Antibody Fv variants against an Aeromonadaceae glutaredoxin

The target was a glutaredoxin from Aeromonadaceae, one of a family of small thiol-disulfide redox proteins. The site lay across several helices, a short stretch of strand and the neighbouring loops, and mixed charged side chains with hydrophobic ones.

Target sequence: MSLPAVSDLNRLSLYMRPSCPYCVRVADFCGQAEIALENRNIAEGIHLEALMTGGGKRQVPCLQIIDDQGQSHWLYESLDIIGYLKQQFAI

Starting Fv: VH: QVQLVQSGAEVKKPGASVKVSCKASGYTFTLYSVNWMRQAPGQGLEWMGWIRARIDSITYADKFQGRVTFTLDTSISTAYMELSRLRSDDTAVYYCAREASDDYPEDSDKWGQGTLVTVSS VL: DVVMTQSPLSLPVTLGQPASISCRSSQSKKKKLKIKDLHWYLQKPGQSPQLLIYLISYRAWGVPDRFSGSGSGTDFTLKISRVEAEDVGVYYCMQDLEFPYTFGQGTKLEIK

In silico complex, binder last:
């Protein structure tokens, strides 16, 4: 199963909680790689609802990826998120 | 109920190759990464690399780069590790492991039973 | 490579007594990262390794609360408050901060 390729950060949003250690793992990577992701804290109800509806489970971190057709793809697992970002931004 | 069952022990000569299989059950194979480790007799654990199906990514530890290949056959939920140009210091038990999920309460890592590969002349 | 150094390498302990295992990492090239990428594994005799503690201090599913992990920077500790017979085996720390991922040498815990 392949995820869409993106080259534009405006197609990416990270669903997260600041206190989640796996979310911190992704944030630390992004800081080092100078990747500024849009953060969506699921303490806000609108973000939790979007995660549950789109991703299907209350697990963070989760990366929302919007493809060329405007369709959302939901990528769980901090190490997969980091790997995807490395691929897309040639790190 | 998560299980990783590896292929049986093998005896190889220096210069040969070995291919270890790791058949997974009890979970959605393509949503998890598989790590490969080895453990020489009486020694500690050594990470060989991973294959991440979700993002089509493979990483080999530098020590094994050029000698090791990880593959998946998703139709039978099986991961493979092939190590070529074997030498005596490749004698070890080889393990596959499904990586634990970020969803701690539901998930722990799971290791196969190990495959002894003996390289002797 | 990040070198993980465990101490002690052999740990004989009396049943019911506490045990403590130290793990120290060499300095990462990713300086100043506040990463919790330190984990502990137990390999019981004749078995495959199993995850015990992840991200320094979180117990894996099914791990009893007599196990605890702590540490920061380069110095980490696994503690067992009261050793039981089932705790016998080799304990490894492991880092997944940077490639290659590396394990400590192992600490063999035995009942004396």
């Amino acid at each position: 199963m392949s995820l869409p390729a993106v080259s534009d950060l405006n197609r990416l949003s990270l669903y997260m909680r600041p206190s989640c250690p796996y979310c911190v793992r992704v944030a630390d990577f992004c800081g080092q790689a100078e990747i500024a992701l849009e953060n969506r804290n699921i303490a806000e109800g609108i973000h939790l609802e979007a995660l549950m509806t789109g991703g299907g489970k209350r697990q963070v971190p989760c990366l929302q990826i919007i493809d060329d057709q405007g369709q959302s793809h939901w990528l769980y697992e901090s190490l997969d998120i980091i790997g995807y970002l490395k691929q897309q931004f040639a790190i | 109920q998560v299980q990783l069952v590896q292929s049986g022990a093998e005896v190889k000569k220096p210069g040969a190759s070995v291919k270890v299989s790791c058949k997974a059950s009890g979970y959605t194979f393509t949503l998890y990464s598989v790590n490969w480790m080895r453990q020489a007799p009486g020694q500690g654990l050594e990470w060989m690399g991973w294959i991440r199906a979700r993002i089509d990514s493979i990483t080999y530890a530098d020590k094994f780069q050029g000698r090791v290949t990880f593959t998946l056959d998703t139709s039978i939920s099986t991961a493979y590790m092939e190590l070529s140009r074997l030498r005596s210091d490749d004698t070890a038990v080889y393990y596959c492991a499904r990586e634990a999920s970020d969803d701690y309460p539901e998930d722990s890592d799971k290791w196969g039973q190990g495959t002894l590969v003996t390289v002797s002349s | 490579d990040v070198v993980m150094t465990q101490s002690p390498l052999s740990l004989p302990v009396t049943l019911g007594q506490p045990a403590s295992i130290s793990c120290r990492s060499s300095q990462s090239k990713k300086k100043k990262l506040k990463i919790k990428d330190l984990h502990w594994y137990l390999q019981k005799p004749g078995q495959s390794p199993q995850l015990l503690i992840y991200l320094i201090s979180y117990r894996a599913w099914g791990v009893p609360d007599r196990f605890s992990g702590s540490g920061s920077g380069t110095d980490f500790t696994l503690k067992i408050s009261r050793v039981e017979a089932e705790d016998v085996g080799v304990y490894y720390c492991m880092q997944d901060l940077e490639f290659p991922y590396t394990f400590g040498q192992g600490t063999k815990l035995e009942i004396k």

All structures, and all judgements of whether an edit strengthened, weakened or preserved binding, were computed rather than measured. Binder residues carry VH or VL and are numbered sequentially along each chain, not by an antibody scheme; residues without a chain label belong to the target. Each variant was built on the best design so far, the baseline, and compared with it.

With VH R54K and VH E99R installed, the Fv was predicted to be a far inferior binder. VH R54 in CDR-H2 had rested against target L3 and L75, while VH E99 in CDR-H3 only grazed L79. The variant could not be placed reliably, so its contacts offered no way to separate the loss of the guanidinium from the charge reversal.

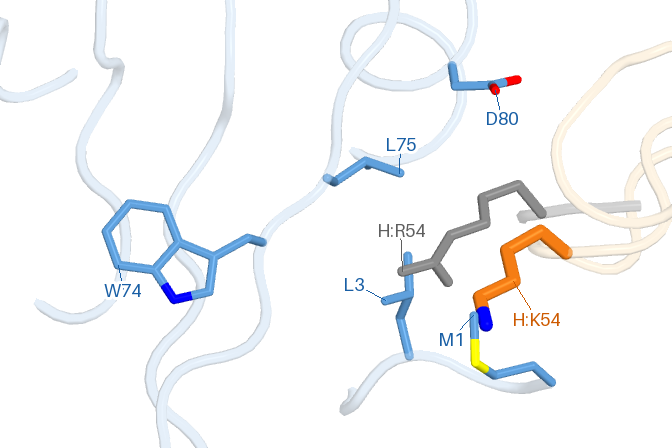
VH R54K overlaid on the baseline pose near target L3, L75 and D80, with the old side chain gray, the new one orange and target residues blue. Here and below, any dashes link polar atoms that lie close in one sampled model; a bond that most other predictions lack is treated as absent in the text.

Carrying VH R52K and VH I55R, the Fv was expected to bind far more weakly than the baseline. In CDR-H2, VH R52 had lain against L79 and formed a salt bridge with D80, while VH I55 covered L75, D80 and G83 and made a backbone hydrogen bond to Q87. Again no dependable pose emerged. Lysine may have lacked arginine's reach, or a long cation may have suited the isoleucine's largely nonpolar seat poorly.

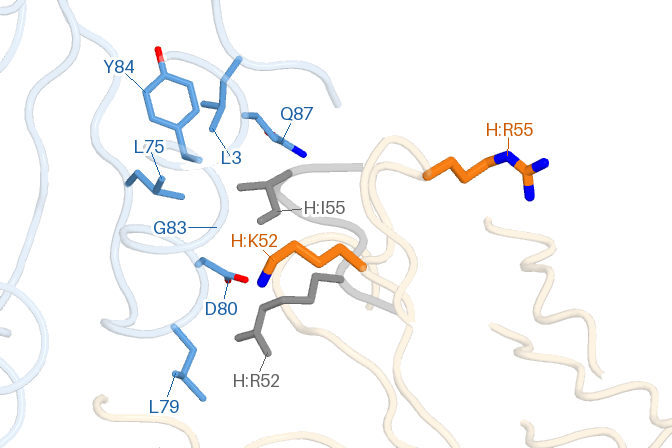
VH R52K and VH I55R overlaid on the baseline pose, with target L75, L79, D80, G83 and Q87.

For VH R52N alone, the computed call was greatly weakened binding. Asparagine still hydrogen-bonded to D80, but gave up the salt bridge and the contact with L79, and new hydrogen bonds from VL did not compensate. This suggested that the position needed length and positive charge beyond a simple donor.

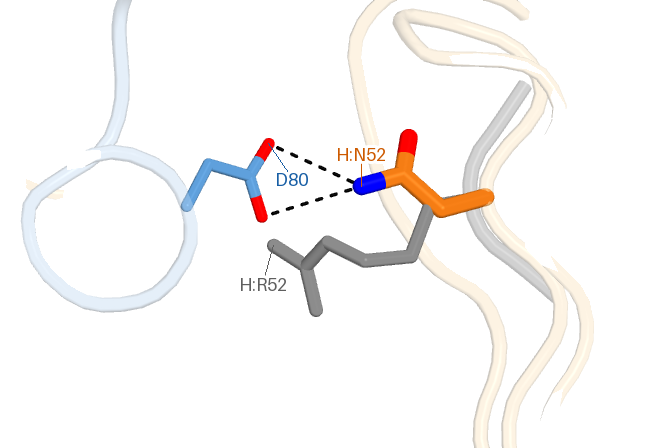
VH R52N beside target D80, with the old binder laid onto the new pose.

VH D102K came out of the modelling as probably a worse binder. This CDR-H3 aspartate had contacted Y22 and hydrogen-bonded to E77 and S78, though its charge sat uncomfortably near that of E77. Lysine might have seemed a natural partner for E77, yet it kept only the Y22 contact. The pose shifted, drawing VH R52 off L79 and VH I55 off D80 and G83.

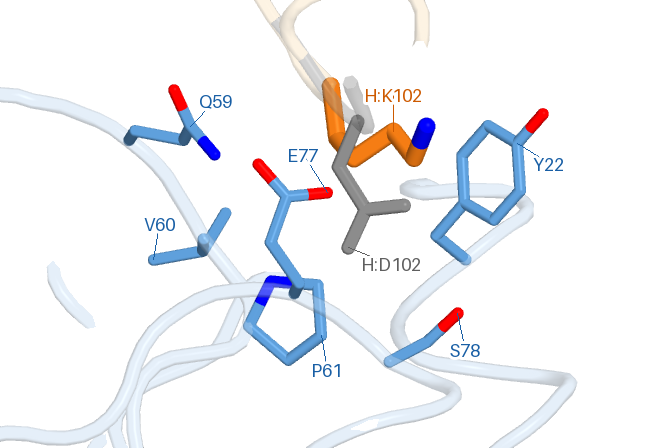
VH D102K among target Y22, Q59, E77 and S78.

With VH W50Y and VH R52I in place, predicted binding was far poorer. VH position 50 stayed marginal, brushing G83 instead of L79. Isoleucine at VH 52 put hydrocarbon against D80 where there had been an ion pair, which was the likelier cause given the asparagine result.

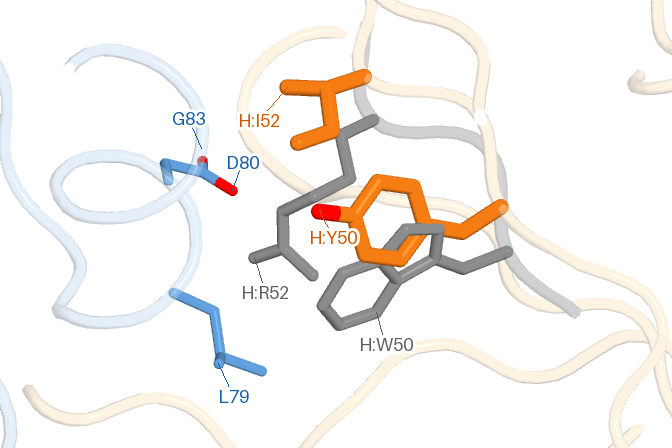
VH W50Y and VH R52I with target L79, D80 and G83.

Carrying VH R52H and VH S101N, the Fv was modelled as a much weaker binder. The edits replaced the arginine serving L79 and D80 and a CDR-H3 serine hydrogen-bonded to E77. There was no trustworthy pose to inspect, but histidine, short and mostly neutral, was plausibly another poor substitute for arginine.

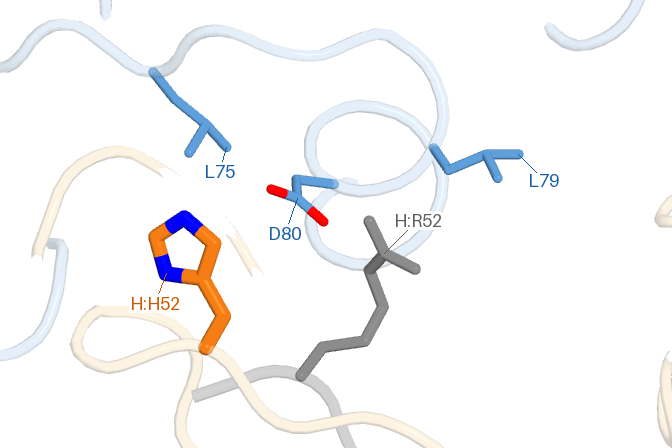
VH R52H near target L75, L79 and D80.

For VL L33S, the computed call was essentially unchanged binding. The CDR-L1 leucine had leaned on Q32, whereas serine only skimmed D28 and Q32. Leucine against a polar side chain apparently contributed little. The starting design remained the baseline.

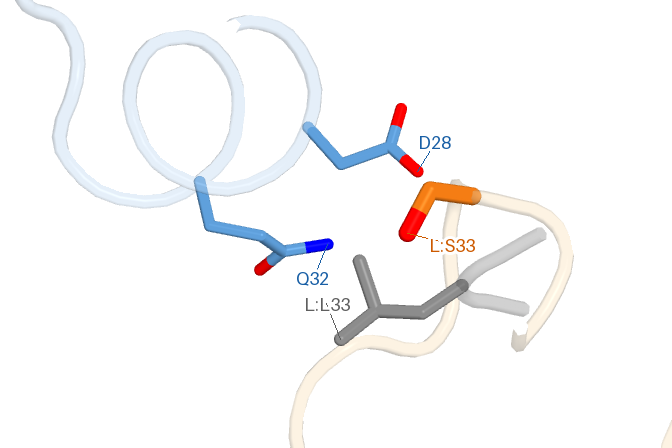
VL L33S beside target D28 and Q32.

VH D102S was predicted to give a better binder and became the baseline. Serine surrendered the hydrogen bonds to E77 and S78 and lay lightly against Y22, Q59 and V60. The pose shifted, bringing VH L31 and VH Y32 to K57 and VH R54 to Y76. CDR-H2 lost the same contacts as with lysine, so those losses could not explain the opposite outcomes. Perhaps serine relieved the repulsion from E77 without adding a long side chain to accommodate.

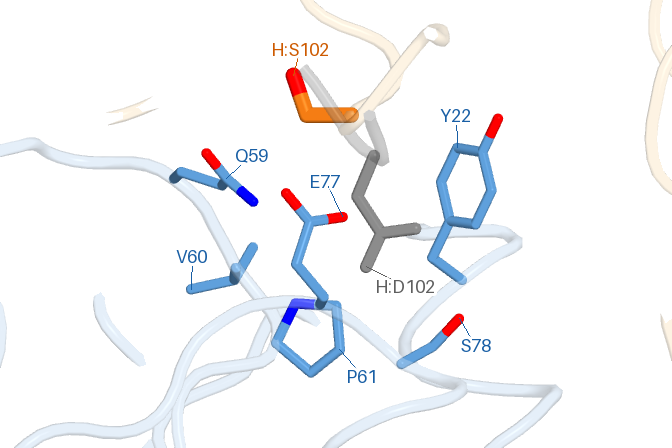
VH D102S among target Y22, Q59, V60, E77 and S78.

With VH D107G and VL Y54I installed, the Fv was predicted to be an inferior binder. On the new baseline, VH D107 had formed a salt bridge with K57, and the framework residue VL Y54 had lain against P21 and Y22. Neither replacement held a contact, and the Fv took a different pose. Losing either the ion pair or the ring packing could have been responsible.

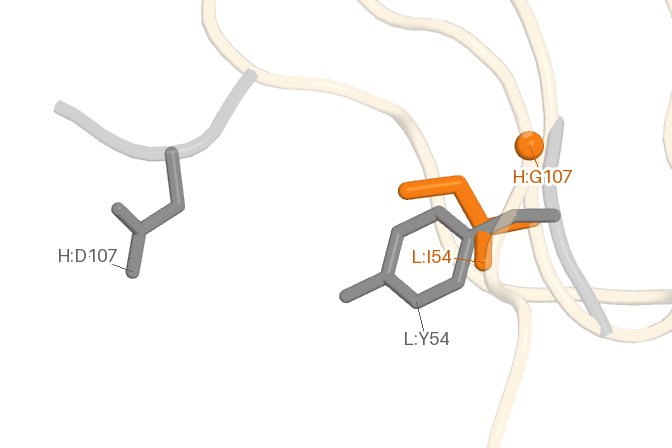
VH D107G and VL Y54I, with the old binder laid onto the new pose and no target residue close enough to draw.

Carrying VH R54K and VL K36T, the Fv was expected to bind far more weakly. VH R54 had contacted Y76 and hydrogen-bonded to the G55 backbone, whereas lysine scarcely reached M1 and W74. Threonine did not keep the backbone hydrogen bond from VL K36 to R25, and CDR-H3 lost contacts with Q59 and R17. Both variants with VH R54K had fared badly, but neither isolated it.

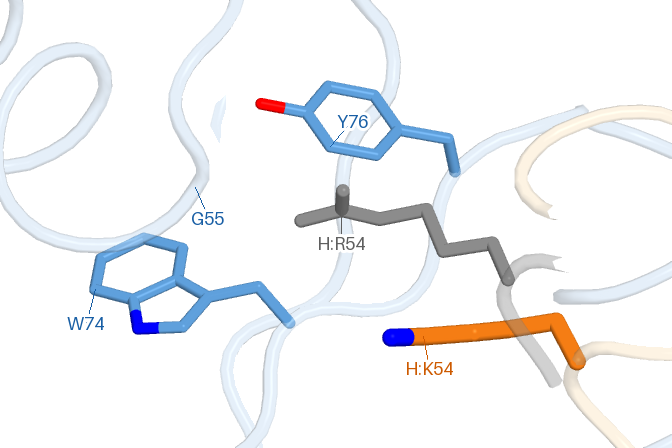
VH R54K with target G55, W74 and Y76.

For VH Y32K with VH Y104N, the computed call was improved binding, and both were carried forward. In CDR-H1, VH position 32 exchanged a hydrogen bond to K57 for a salt bridge with E77. VH Y104 had engaged R17, R58 and Q59, while asparagine made no lasting contact. The pose shifted, returning VH R52 to L79 and VH R54 to L3. Pairing with E77 was an attractive explanation, but removing a bulky ring may equally have let CDR-H3 settle.

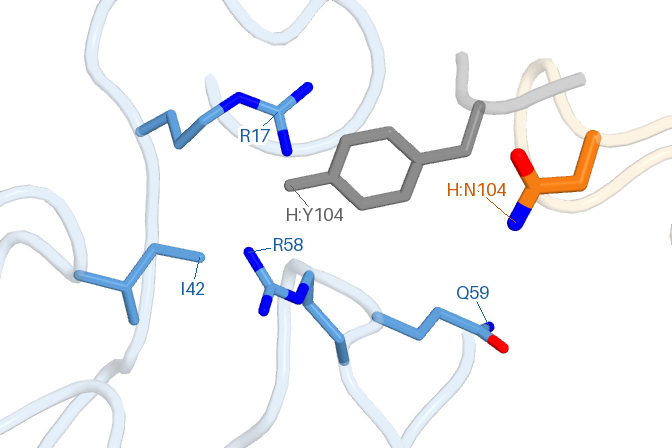
VH Y104N near target R17, R58 and Q59.

VH D107Y with VL K34Y was modelled as probably a worse binder. VH D107 by now only grazed Q59, and tyrosine added packing against K57 and Q59; VL position 34 had no stable contact either way. The contacts did not explain the decline.

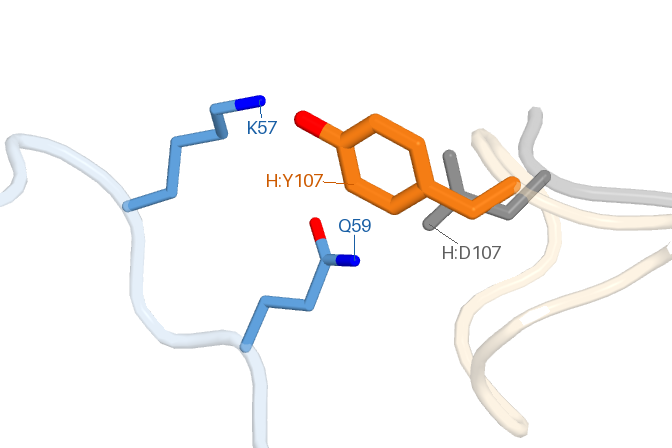
VH D107Y beside target K57 and Q59.

With VH S101G and VH S102F installed, predicted binding was far inferior. Glycine removed the hydrogen bond to E77, phenylalanine pressed against Y22 where serine had only brushed it, and VL H39 lost its hydrogen bond to R25. A looser loop or excess bulk could have been to blame, the latter being consistent with the earlier lysine at VH 102.

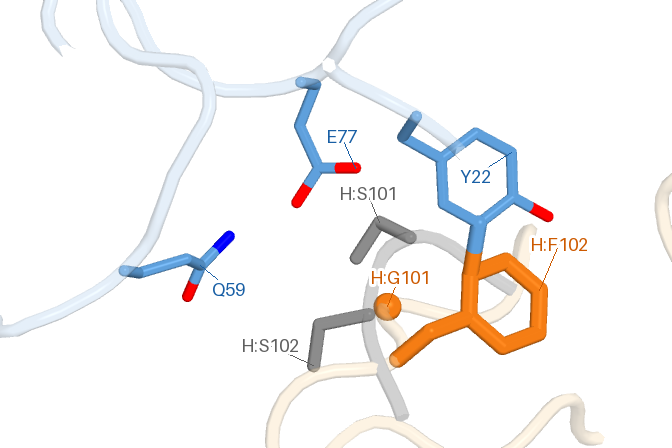
VH S101G and VH S102F with target Y22, Q59 and E77.

Carrying VH F29Y and VL F99V, the Fv was predicted to be a stronger binder and became the baseline. Neither position, in CDR-H1 and CDR-L3 respectively, held a target contact before or after, so the effect was presumably indirect, through the seating of the loops. VH S33 gained a hydrogen bond to D80, and VH R54 moved from L3 and W74 onto E77 and D80, while VH K32 lost its salt bridge with E77. Neither edit could be credited alone.

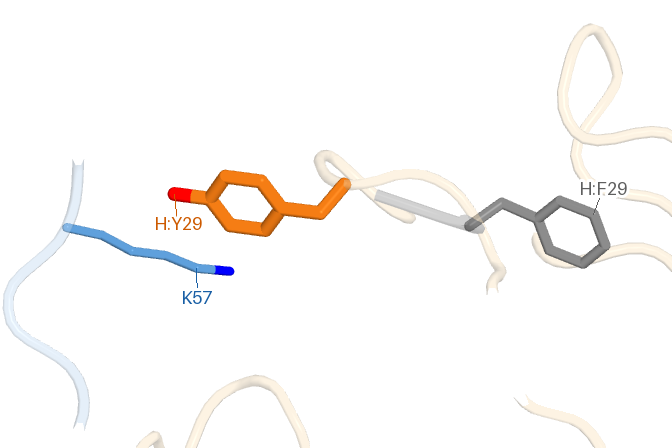
VH F29Y with target K57, the old binder laid onto the new pose.

For VH E99F with VH D103Y, the computed call was weakened binding. VH E99 had rested on L79, which phenylalanine did not engage. VH D103 had paired with R17 and hydrogen-bonded to the V60 backbone, whereas tyrosine merely skimmed Y22 and V60. VH S101 also lost hydrogen bonds to S78 and L79, suggesting that one or both rings disturbed a closely fitted polar network.

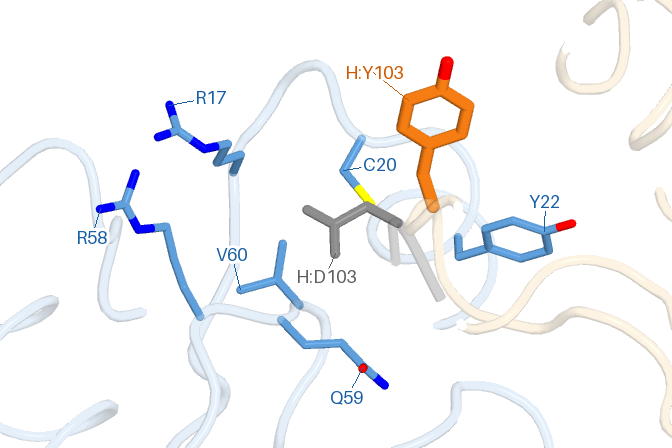
VH D103Y among target R17, Y22, Q59 and V60.

VH R52G with VL L97T was modelled as a far worse binder. VL position 97 remained in glancing contact with K86. Glycine, however, abandoned L79 and D80, and VH R54 lost its packing against E77 and its own salt bridge with D80. VH R52 may therefore have helped position its neighbour too.

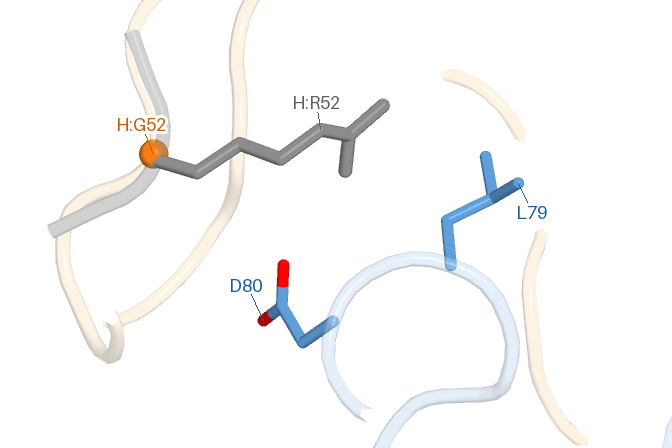
VH R52G beside target L79 and D80.

With VL K32Y and VL L97W installed, the Fv was predicted to be a roughly equivalent binder, and the baseline stood. Both rings reached Q32 from positions that had made little or no contact, while VH A100 lost its backbone hydrogen bond to Y22. As with VL L33S, packing around Q32 seemed to matter little.

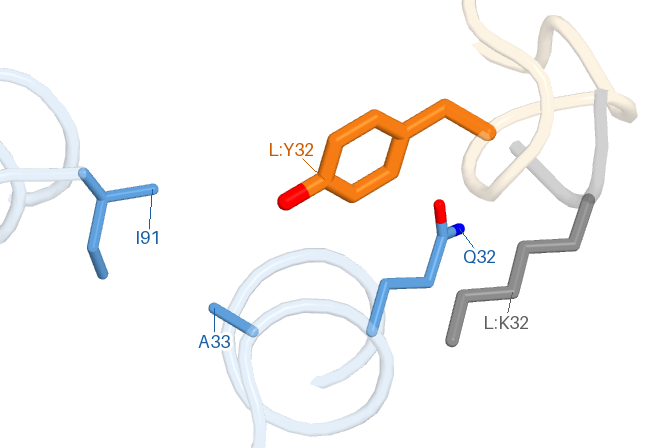
VL K32Y near target Q32, A33 and I91, with the old binder laid onto the new pose.

VH S33D was computed to be probably a neutral change and was not kept. It replaced a hydrogen bond to D80 with a nearby like charge, and VH A100 again lost its bond to Y22. A new salt bridge between VH R98 and E77 may have offset those costs.

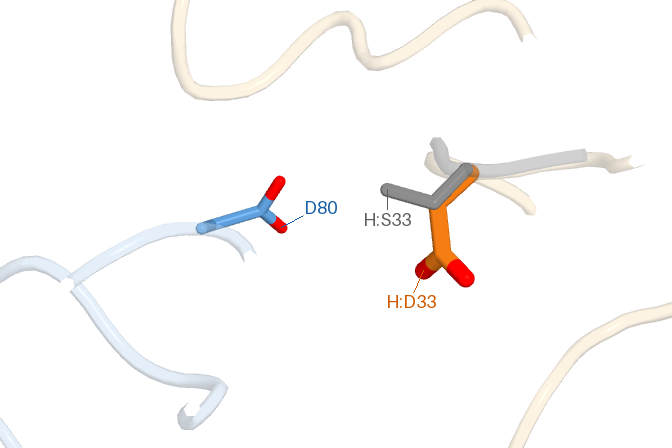
VH S33D beside target D80.

The best design overall carried VH F29Y, VH Y32K, VH D102S, VH Y104N and VL F99V. It was predicted to bind far better than the start, with a confidently modelled interface.

Final Fv: VH: QVQLVQSGAEVKKPGASVKVSCKASGYTYTLKSVNWMRQAPGQGLEWMGWIRARIDSITYADKFQGRVTFTLDTSISTAYMELSRLRSDDTAVYYCAREASSDNPEDSDKWGQGTLVTVSS VL: DVVMTQSPLSLPVTLGQPASISCRSSQSKKKKLKIKDLHWYLQKPGQSPQLLIYLISYRAWGVPDRFSGSGSGTDFTLKISRVEAEDVGVYYCMQDLEVPYTFGQGTKLEIK

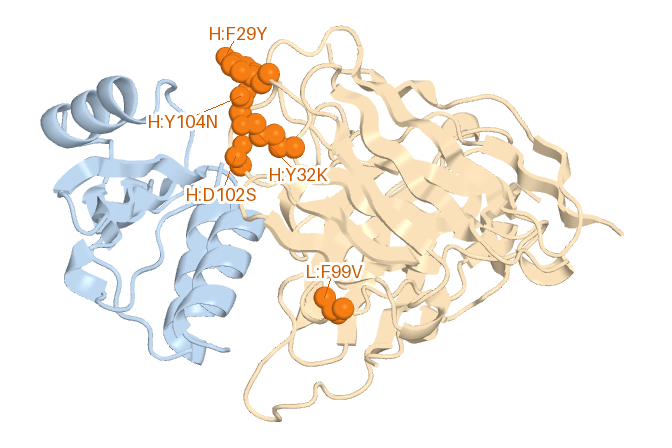
The whole final complex, with the target pale blue, the binder pale orange and side chains that differ from the start as orange spheres.

Above all, the predictions favored arginine at VH 52, lying along target L79 and pairing with D80. Every variant replacing it fared far worse, although only asparagine was tested alone. Beside it, the best model used arginine at VH 54 against E77 and D80, and a hydrophobic isoleucine at VH 55 against L75, G83 and Y84. In CDR-H3 the predictions favored compact polar side chains: serine at VH 101 for hydrogen bonds to S78 and L79, small neutral serine at VH 102, and aspartate at VH 103 for R17 and the V60 backbone, with VH N104 meeting Q59. Of these, only the preference at VH 102 rested on single edits.

On the VL side, the favored design set VL Y54, VL L55 and VL Y58 over the P21 and Y22 patch and paired the acidic VL D37 and VL D96 with R25, while extra packing at Q32 brought no evident gain. The predictions argued against replacing the CDR-H2 arginines, placing either charge at VH 102, or, with the caution due to paired edits, introducing glycines or large aromatics into CDR-H3.